User: This site sets acidic side chains beside exposed hydrophobic ones, so a binder has to answer charge and cover greasy surface at once. The target is a DUF2442 domain-containing protein from Sulfuricurvum, and the binder is a nanobody. Here are the sequences, each numbered straight along its chain rather than by an antibody scheme.

Target: MKLKEAQNISGYKFLFIFENGEKKEANIEPLISQYISKDETNTAHVDEEWGCLEFKNGSVDIEPKTLYTFVKSV

Starting nanobody: QVQLVESGGGLVQAGGSLRLSCAASGFTVDVWRMEWYRQAPGKEREGVAEILSDGHGTRYADSVKGRFTISRDNAKNTVYLQMNSLKPEDTAVYYCNVRTGPINVKGSTYWGQGTQVTVSA

A model of the two together, with the target as the first chain:
Amino acid sequence: MKLKEAQNISGYKFLFIFENGEKKEANIEPLISQYISKDETNTAHVDEEWGCLEFKNGSVDIEPKTLYTFVKSV
Amino acid sequence: QVQLVESGGGLVQAGGSLRLSCAASGFTVDVWRMEWYRQAPGKEREGVAEILSDGHGTRYADSVKGRFTISRDNAKNTVYLQMNSLKPEDTAVYYCNVRTGPINVKGSTYWGQGTQVTVSA
């Protein structure tokens, strides 16, 4: 399930839009806070090829299956 | 401990083919990404091919697109690099690496010892 869009709402809170049209608001602090500070959450972008959520110009990324599984469990 | 063993390198004529293998062991997590890098004499190590943990996503350096194919067999914890239409400029030591965990972070990787590929004109 590829990620299509990620919008940073505040801090670690994001609105995610997946390729199936699903829209999910989630706090991903438990997933990324060890690697991404609050000051760095605005570096978020979606890699169009794989649908990965990337930060810091690709220095940190989350595969779409991992992200979808996490946001679906909350 | 994570261990990576590359194999399949050798000497081949230009236009020939080789298949590299990277066997991995020692993982304690379900999510792991495999990549192939290469380093030619006097050059920096460069990325060649990458495959996502679930095997569905692949990415290639422009210099190898259409000639190299990365694949994985998760039951064997092994990643392959099929190299076709080889050129002298493909001569290098080829390394696999693995990143483990739900988050992929640069610098958080394990490397093999490498396998030499030599392509003669």

How does the starting design meet that problem?

Expert: Both structures and outcomes here are computed, not measured: models build each interface, and scoring those models gives the predicted effect on binding. In the starting model, the binder's Arg33 (CDR1) forms salt bridges with target Asp61 and Glu63, and Arg59 (CDR2) does the same with target Asp47 and Glu49. In CDR2, Glu50 and Leu52 rest against target Trp50, while Ser53 hydrogen-bonds to target Glu63. In CDR3, Ile103 covers target Leu31, Tyr35 and Ile62, and the backbones of Asn104 and Lys106 pair with those of target Asp61 and Ser59. This is the first template.

User: Glu50 is a charged residue lying against a tryptophan. What about methionine in place of Glu50?

Expert: Predicted affinity decreases, so the template stays as it is. Glu50 packs against target Trp50, but the model of the methionine design gives no reliable placement for the new side chain. One inference is that this spot favors a polar group over a purely greasy one.

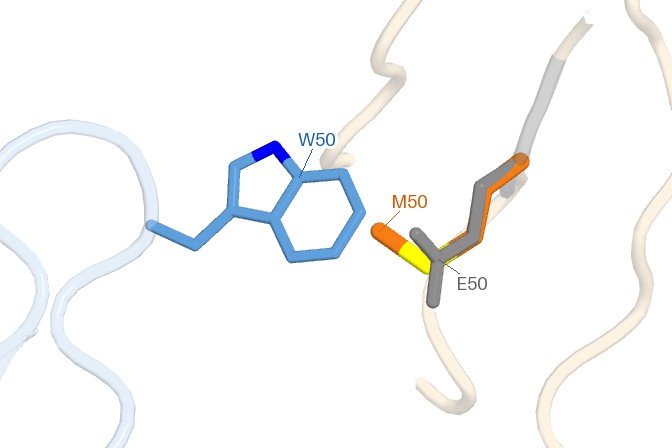
Methionine in place of the binder's Glu50, laid onto the earlier design's pose, with the old side chain in gray, the new one in orange and target Trp50 in blue. Dashes in these pictures mark polar contacts in a single prediction; the text goes by what most predictions agree on, which may be fewer bonds.

User: Now two CDR2 replacements together: phenylalanine in place of Glu50 and isoleucine in place of Leu52. How does that design do?

Expert: The pair is predicted to be damaging, and neither replacement is kept. In the template, Glu50 touches target Trp50, and Leu52 touches both Trp50 and target Glu63. Neither new side chain is placed dependably. An aromatic ring might be expected to suit a tryptophan, yet no gain appears, and the design can't show which replacement does the harm.

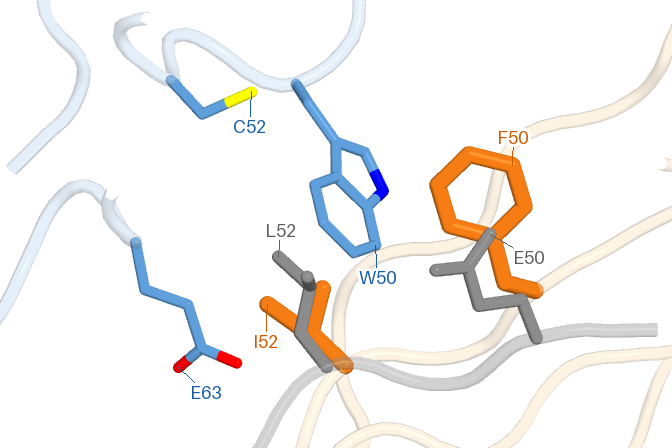
Phenylalanine in place of Glu50 and isoleucine in place of Leu52, near target Trp50, Cys52 and Glu63.

User: Asn104 in CDR3 faces target Asp61. What does arginine in place of Asn104 do?

Expert: It lowers predicted affinity, and asparagine remains. Asn104 pairs with Asp61 through its backbone, and its side chain adds a hydrogen bond and packing. With arginine, the model no longer settles on a clear arrangement here. Opposite charge alone evidently doesn't secure a better prediction; the bulk of arginine may be hard to fit, though that is an inference.

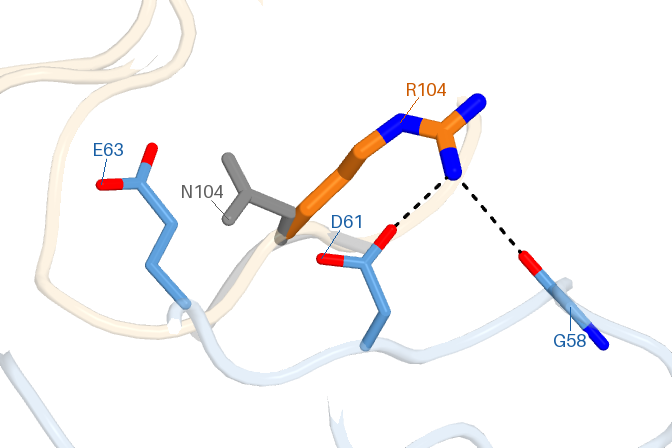
Arginine in place of the binder's Asn104, near target Gly58, Asp61 and Glu63.

User: What if tyrosine stands in place of Glu50 while serine stands in place of Asn104?

Expert: This design also ranks below the template in predicted affinity, which therefore doesn't change. Glu50's contact with target Trp50 and Asn104's bonds to target Asp61 can't be traced with confidence in the new model. Serine is shorter than asparagine and may reach Asp61 less well, but with two replacements made together the blame can't be divided.

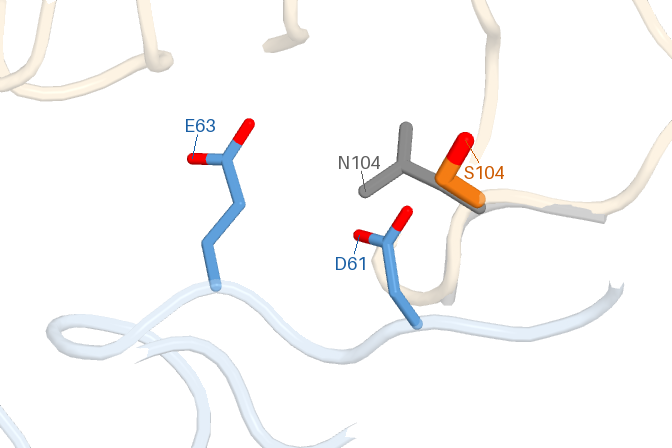
Serine in place of the binder's Asn104, near target Asp61 and Glu63.

User: Glutamine in place of Glu50 keeps nearly the same shape and removes the charge. Does that matter?

Expert: Hardly: predicted affinity is about level, and the template keeps its glutamate. Glutamine still packs on target Trp50, although Val105 in CDR3 loses its contact with target Val60. The likely reading is that the negative charge at position 50 is not essential, whereas a polar side chain of this size is acceptable.

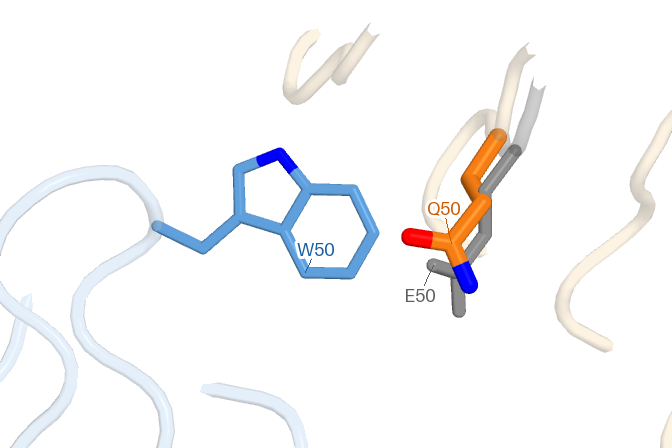
Glutamine in place of the binder's Glu50, beside target Trp50.

User: Next, threonine in place of Glu50 together with aspartate in place of Lys106, which reverses a charge in CDR3. What happens?

Expert: The combination is predicted to be tolerated, with essentially no change, so neither replacement is carried forward. Threonine still lies against target Trp50. Aspartate keeps both the backbone pairing with target Ser59 and the packing on it that Lys106 provides. Since that pairing runs through the backbone, it can survive a change of side chain. A small gain from one replacement could still hide a small loss from the other.

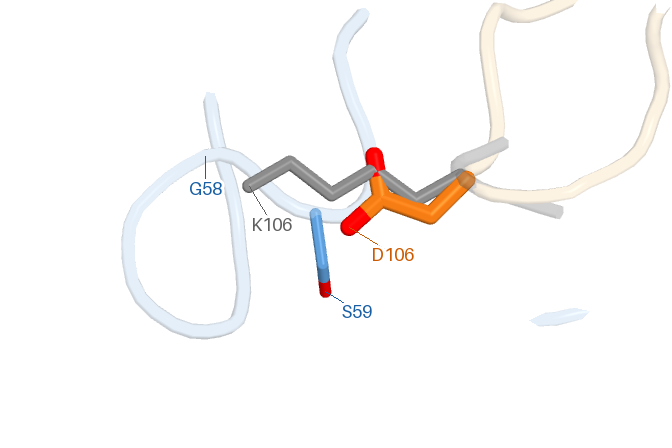
Aspartate in place of the binder's Lys106, near target Gly58 and Ser59.

User: Asp54 sits at the edge of the contact, in CDR2. How does histidine in place of Asp54 fare?

Expert: Predicted affinity decreases, and Asp54 stays. It makes only light contact with target Glu63 and Lys65, and the histidine can't be positioned reliably. Aspartate's negative charge may be useful near the positive Lys65, an attraction that histidine would not supply.

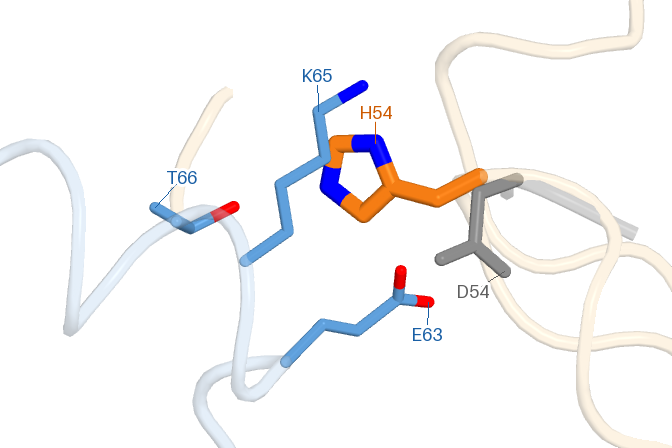
Histidine in place of the binder's Asp54, laid onto the earlier design's pose, near target Glu63, Lys65 and Thr66.

User: Two neighbors in CDR3 change at once: valine in place of Ile103 and leucine in place of Asn104. What is the prediction?

Expert: Predicted affinity increases by a large margin, and this design becomes the new template with both replacements. Valine keeps all of isoleucine's contacts, with target Leu31, Tyr35 and Ile62. Leucine gives up asparagine's side-chain hydrogen bond to target Asp61 but keeps the backbone pairing, and it now packs on target Glu63 as well as Asp61.

Other contacts are lost: Thr58's backbone hydrogen bond to target Trp50 and Val105's packing on target Val60. The added nonpolar contact from leucine may outweigh them, but the two replacements are not tested separately.

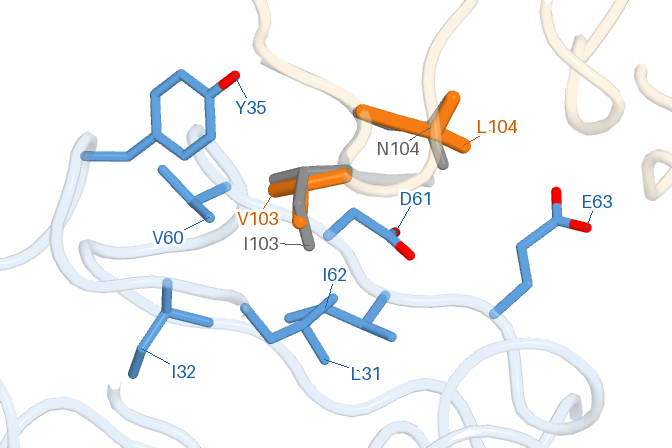
Valine in place of Ile103 and leucine in place of Asn104, among target Leu31, Ile32, Tyr35, Val60, Asp61, Ile62 and Glu63.

User: On this new template, consider aspartate in place of Ser53 in CDR2, along with alanine in place of Val103. Where does that lead?

Expert: To a steep drop in predicted affinity; Ser53 and Val103 both stay. Ser53 hydrogen-bonds to target Glu63 through backbone and side chain, and Val103 covers target Leu31, Tyr35 and Ile62. None of this is modelled with confidence after the change. Aspartate would bring a negative charge toward Glu63, and alanine offers less nonpolar surface. Either could contribute, and the design doesn't separate them.

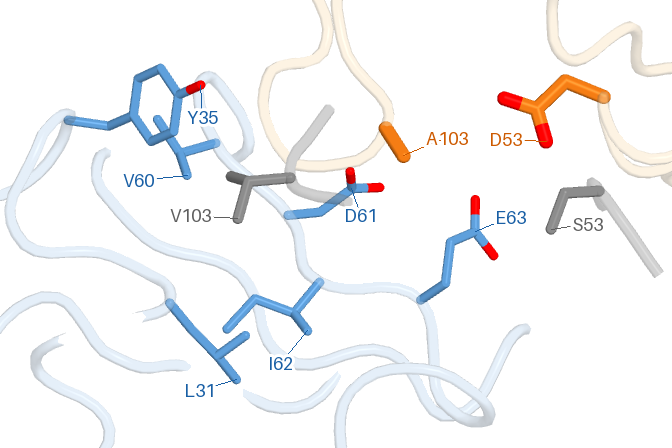
Aspartate in place of Ser53 and alanine in place of Val103, near target Leu31, Tyr35, Val60, Asp61, Ile62 and Glu63.

User: Ile51 lies between two contact residues of CDR2. What does methionine in place of Ile51 do?

Expert: It is predicted to be strongly damaging, so isoleucine remains. Ile51 only grazes target Trp50, and the methionine has no dependable position in the model. With so little contact to lose, the interface doesn't explain the size of the drop. An indirect effect on the shape of CDR2 is possible, but the contacts can't confirm it.

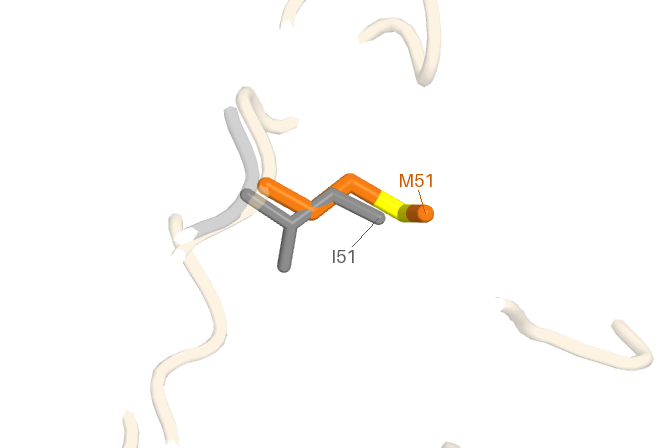
Methionine in place of the binder's Ile51, with no target residue close enough to be drawn.

User: Farther out, Val29 in CDR1 has no lasting contact with the target. Does leucine in place of Val29 change anything?

Expert: Not noticeably: predicted affinity is about the same, and valine is retained. Leucine makes no lasting contact either. Swapping one nonpolar side chain for a slightly larger one away from the target would be expected to have little direct effect.

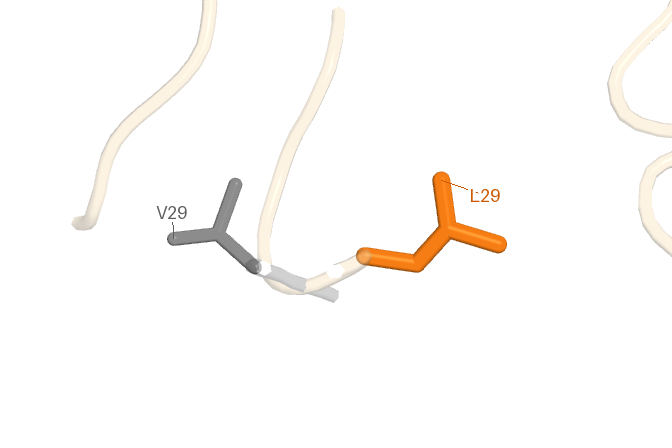
Leucine in place of the binder's Val29, with the old binder laid onto the new pose and no target residue close enough to be drawn.

User: Lys106 pairs with target Ser59 through its backbone. What about glutamine in place of Lys106?

Expert: Predicted affinity falls sharply, and lysine stays. Yet glutamine keeps the same backbone pairing and the same packing on Ser59, so the listed contacts offer no explanation. Loss of positive charge is a tempting one, but aspartate at this position, paired with Thr50 in the starting template, is predicted to be tolerated.

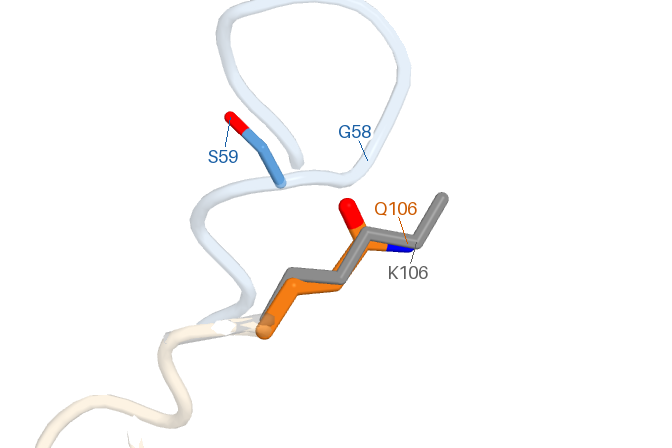
Glutamine in place of the binder's Lys106, near target Gly58 and Ser59.

User: Now tryptophan in place of Glu50, with serine in place of Leu104. How does this design compare?

Expert: Far below the template in predicted affinity, which keeps Glu50 and Leu104. Glu50's packing on target Trp50, and Leu104's pairing with target Asp61 and packing on Asp61 and Glu63, all lose a trustworthy model. Serine removes most of leucine's nonpolar surface, a plausible part of the loss, but the tryptophan arrives at the same time.

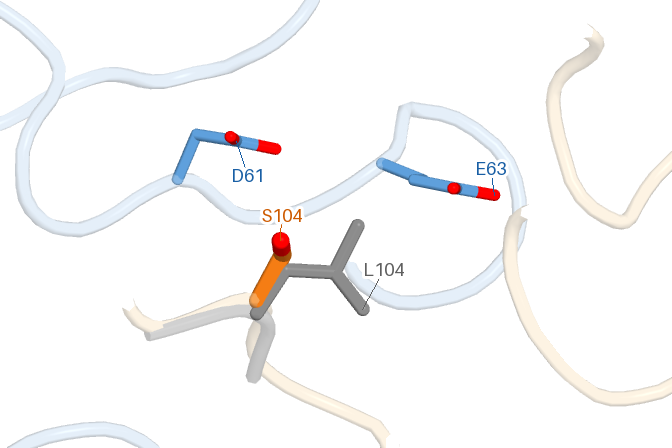
Serine in place of the binder's Leu104, near target Asp61 and Glu63.

User: Pro102 sits at the start of the CDR3 contact stretch. What follows from leucine in place of Pro102?

Expert: The replacement is predicted to be advantageous, a clear gain though not described as a large one, and Leu102 joins Val103 and Leu104 in the template. Proline only brushes target Ile62 and Thr66, while leucine packs firmly on Thr66. Its longer nonpolar side chain probably covers more of the target here.

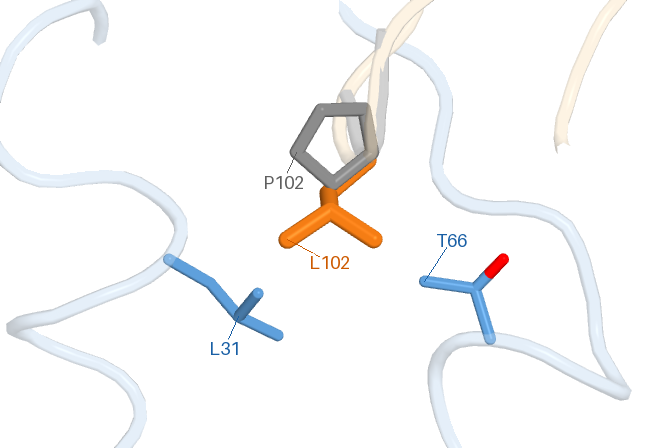
Leucine in place of the binder's Pro102, near target Leu31 and Thr66.

User: With Leu102 present, does methionine in place of Ile51 look any different from before?

Expert: No, it again brings a severe decrease in predicted affinity, and Ile51 stays. This time isoleucine has no lasting contact with the target, and methionine gains a faint one with target Trp50. That touch doesn't compensate, and the contacts still don't account for the loss.

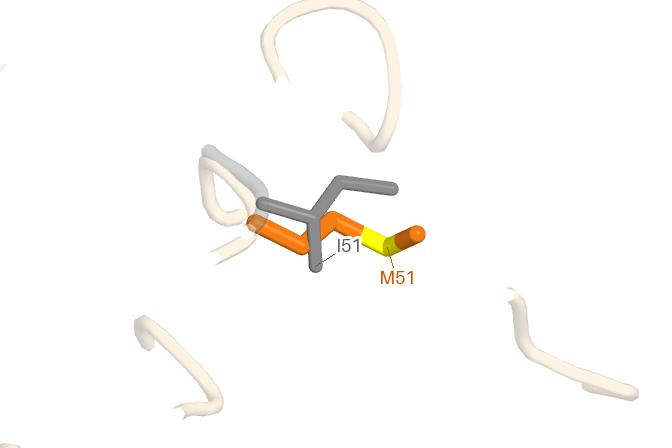
Methionine in place of the binder's Ile51 on the template with Leu102, with no target residue close enough to be drawn.

User: And glutamine in place of Lys106, on this same template?

Expert: Predicted affinity drops steeply once more, so lysine is kept. As before, the backbone pairing with target Ser59 and the packing on it are both preserved. The preference for lysine over glutamine therefore holds across two templates, without a visible cause in the contacts.

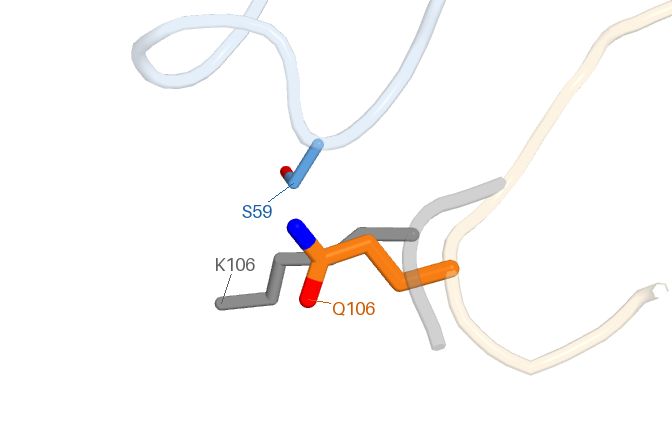
Glutamine in place of the binder's Lys106 on the template with Leu102, near target Ser59.

User: What about leucine in place of Val29, now that CDR3 has changed?

Expert: Here it is predicted to be damaging, and valine stays. Leu29 still has no lasting contact with the target, and Leu102 even gains packing on target Leu31. An extra contact thus accompanies a poorer prediction, and nothing in the interface explains it.

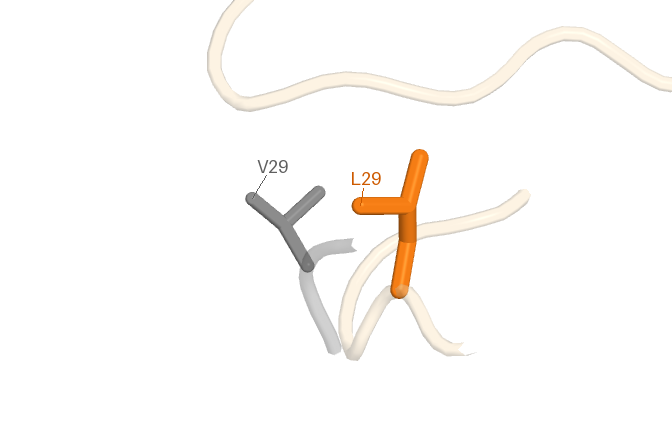
Leucine in place of the binder's Val29 on the template with Leu102, with no target residue close enough to be drawn.

User: Which design stands at the end?

Expert: The one with Leu102, Val103 and Leu104, predicted to bind far better than the starting design. Its modelled interface earns only moderate confidence, and whether it really binds is unknown.

Final nanobody: QVQLVESGGGLVQAGGSLRLSCAASGFTVDVWRMEWYRQAPGKEREGVAEILSDGHGTRYADSVKGRFTISRDNAKNTVYLQMNSLKPEDTAVYYCNVRTGLVLVKGSTYWGQGTQVTVSA

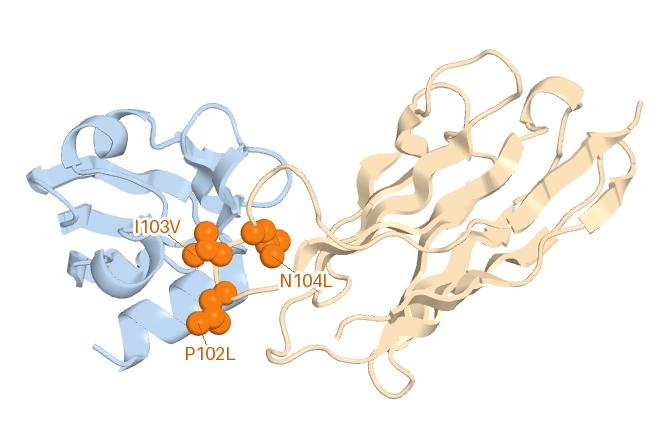
The whole final complex, with the target in pale blue, the binder in pale orange, and the side chains that differ from the start as orange spheres.

User: So what does this target want from a binder?

Expert: The predictions favor a nonpolar CDR3 stretch framed by charged and polar CDR2 and CDR1 contacts. Leucine at 102 is the best-isolated gain, packing on target Thr66. At 103, a branched nonpolar side chain covers target Leu31, Tyr35 and Ile62; alanine looks unpromising, though it is tried only alongside Asp53. At 104, leucine is favored, arginine is not, and serine appears only in poorer designs that also change position 50. Leucine's own share of the large gain remains uncertain, because Val103 arrives with it.

In the final model, Arg33 bridges to target Asp61 and Glu63, and Arg59 to target Asp47 and Glu49. Neither is varied, so keeping these positive charges is a sensible inference rather than a tested rule. Ser53 suits target Glu63 through hydrogen bonds, and adding a negative charge there is best avoided, with the doubt that Ala103 accompanies it.

Beside target Trp50, position 50 accepts glutamate or glutamine, and threonine in a paired design. Methionine is disfavored, and the aromatic residues appear only in poorer designs with a second change. Keep Leu52, whose replacement by isoleucine is tried only with Phe50, and keep Asp54 rather than histidine.

Finally, preserve Ile51 rather than methionine and Lys106 rather than glutamine, even though the contacts don't say why; aspartate at 106 is tolerated only in a paired design on the starting template. Val29 is the safer choice over leucine, whose predicted effect ranges from neutral to damaging. A contact that survives, or even a new one, doesn't guarantee a better prediction.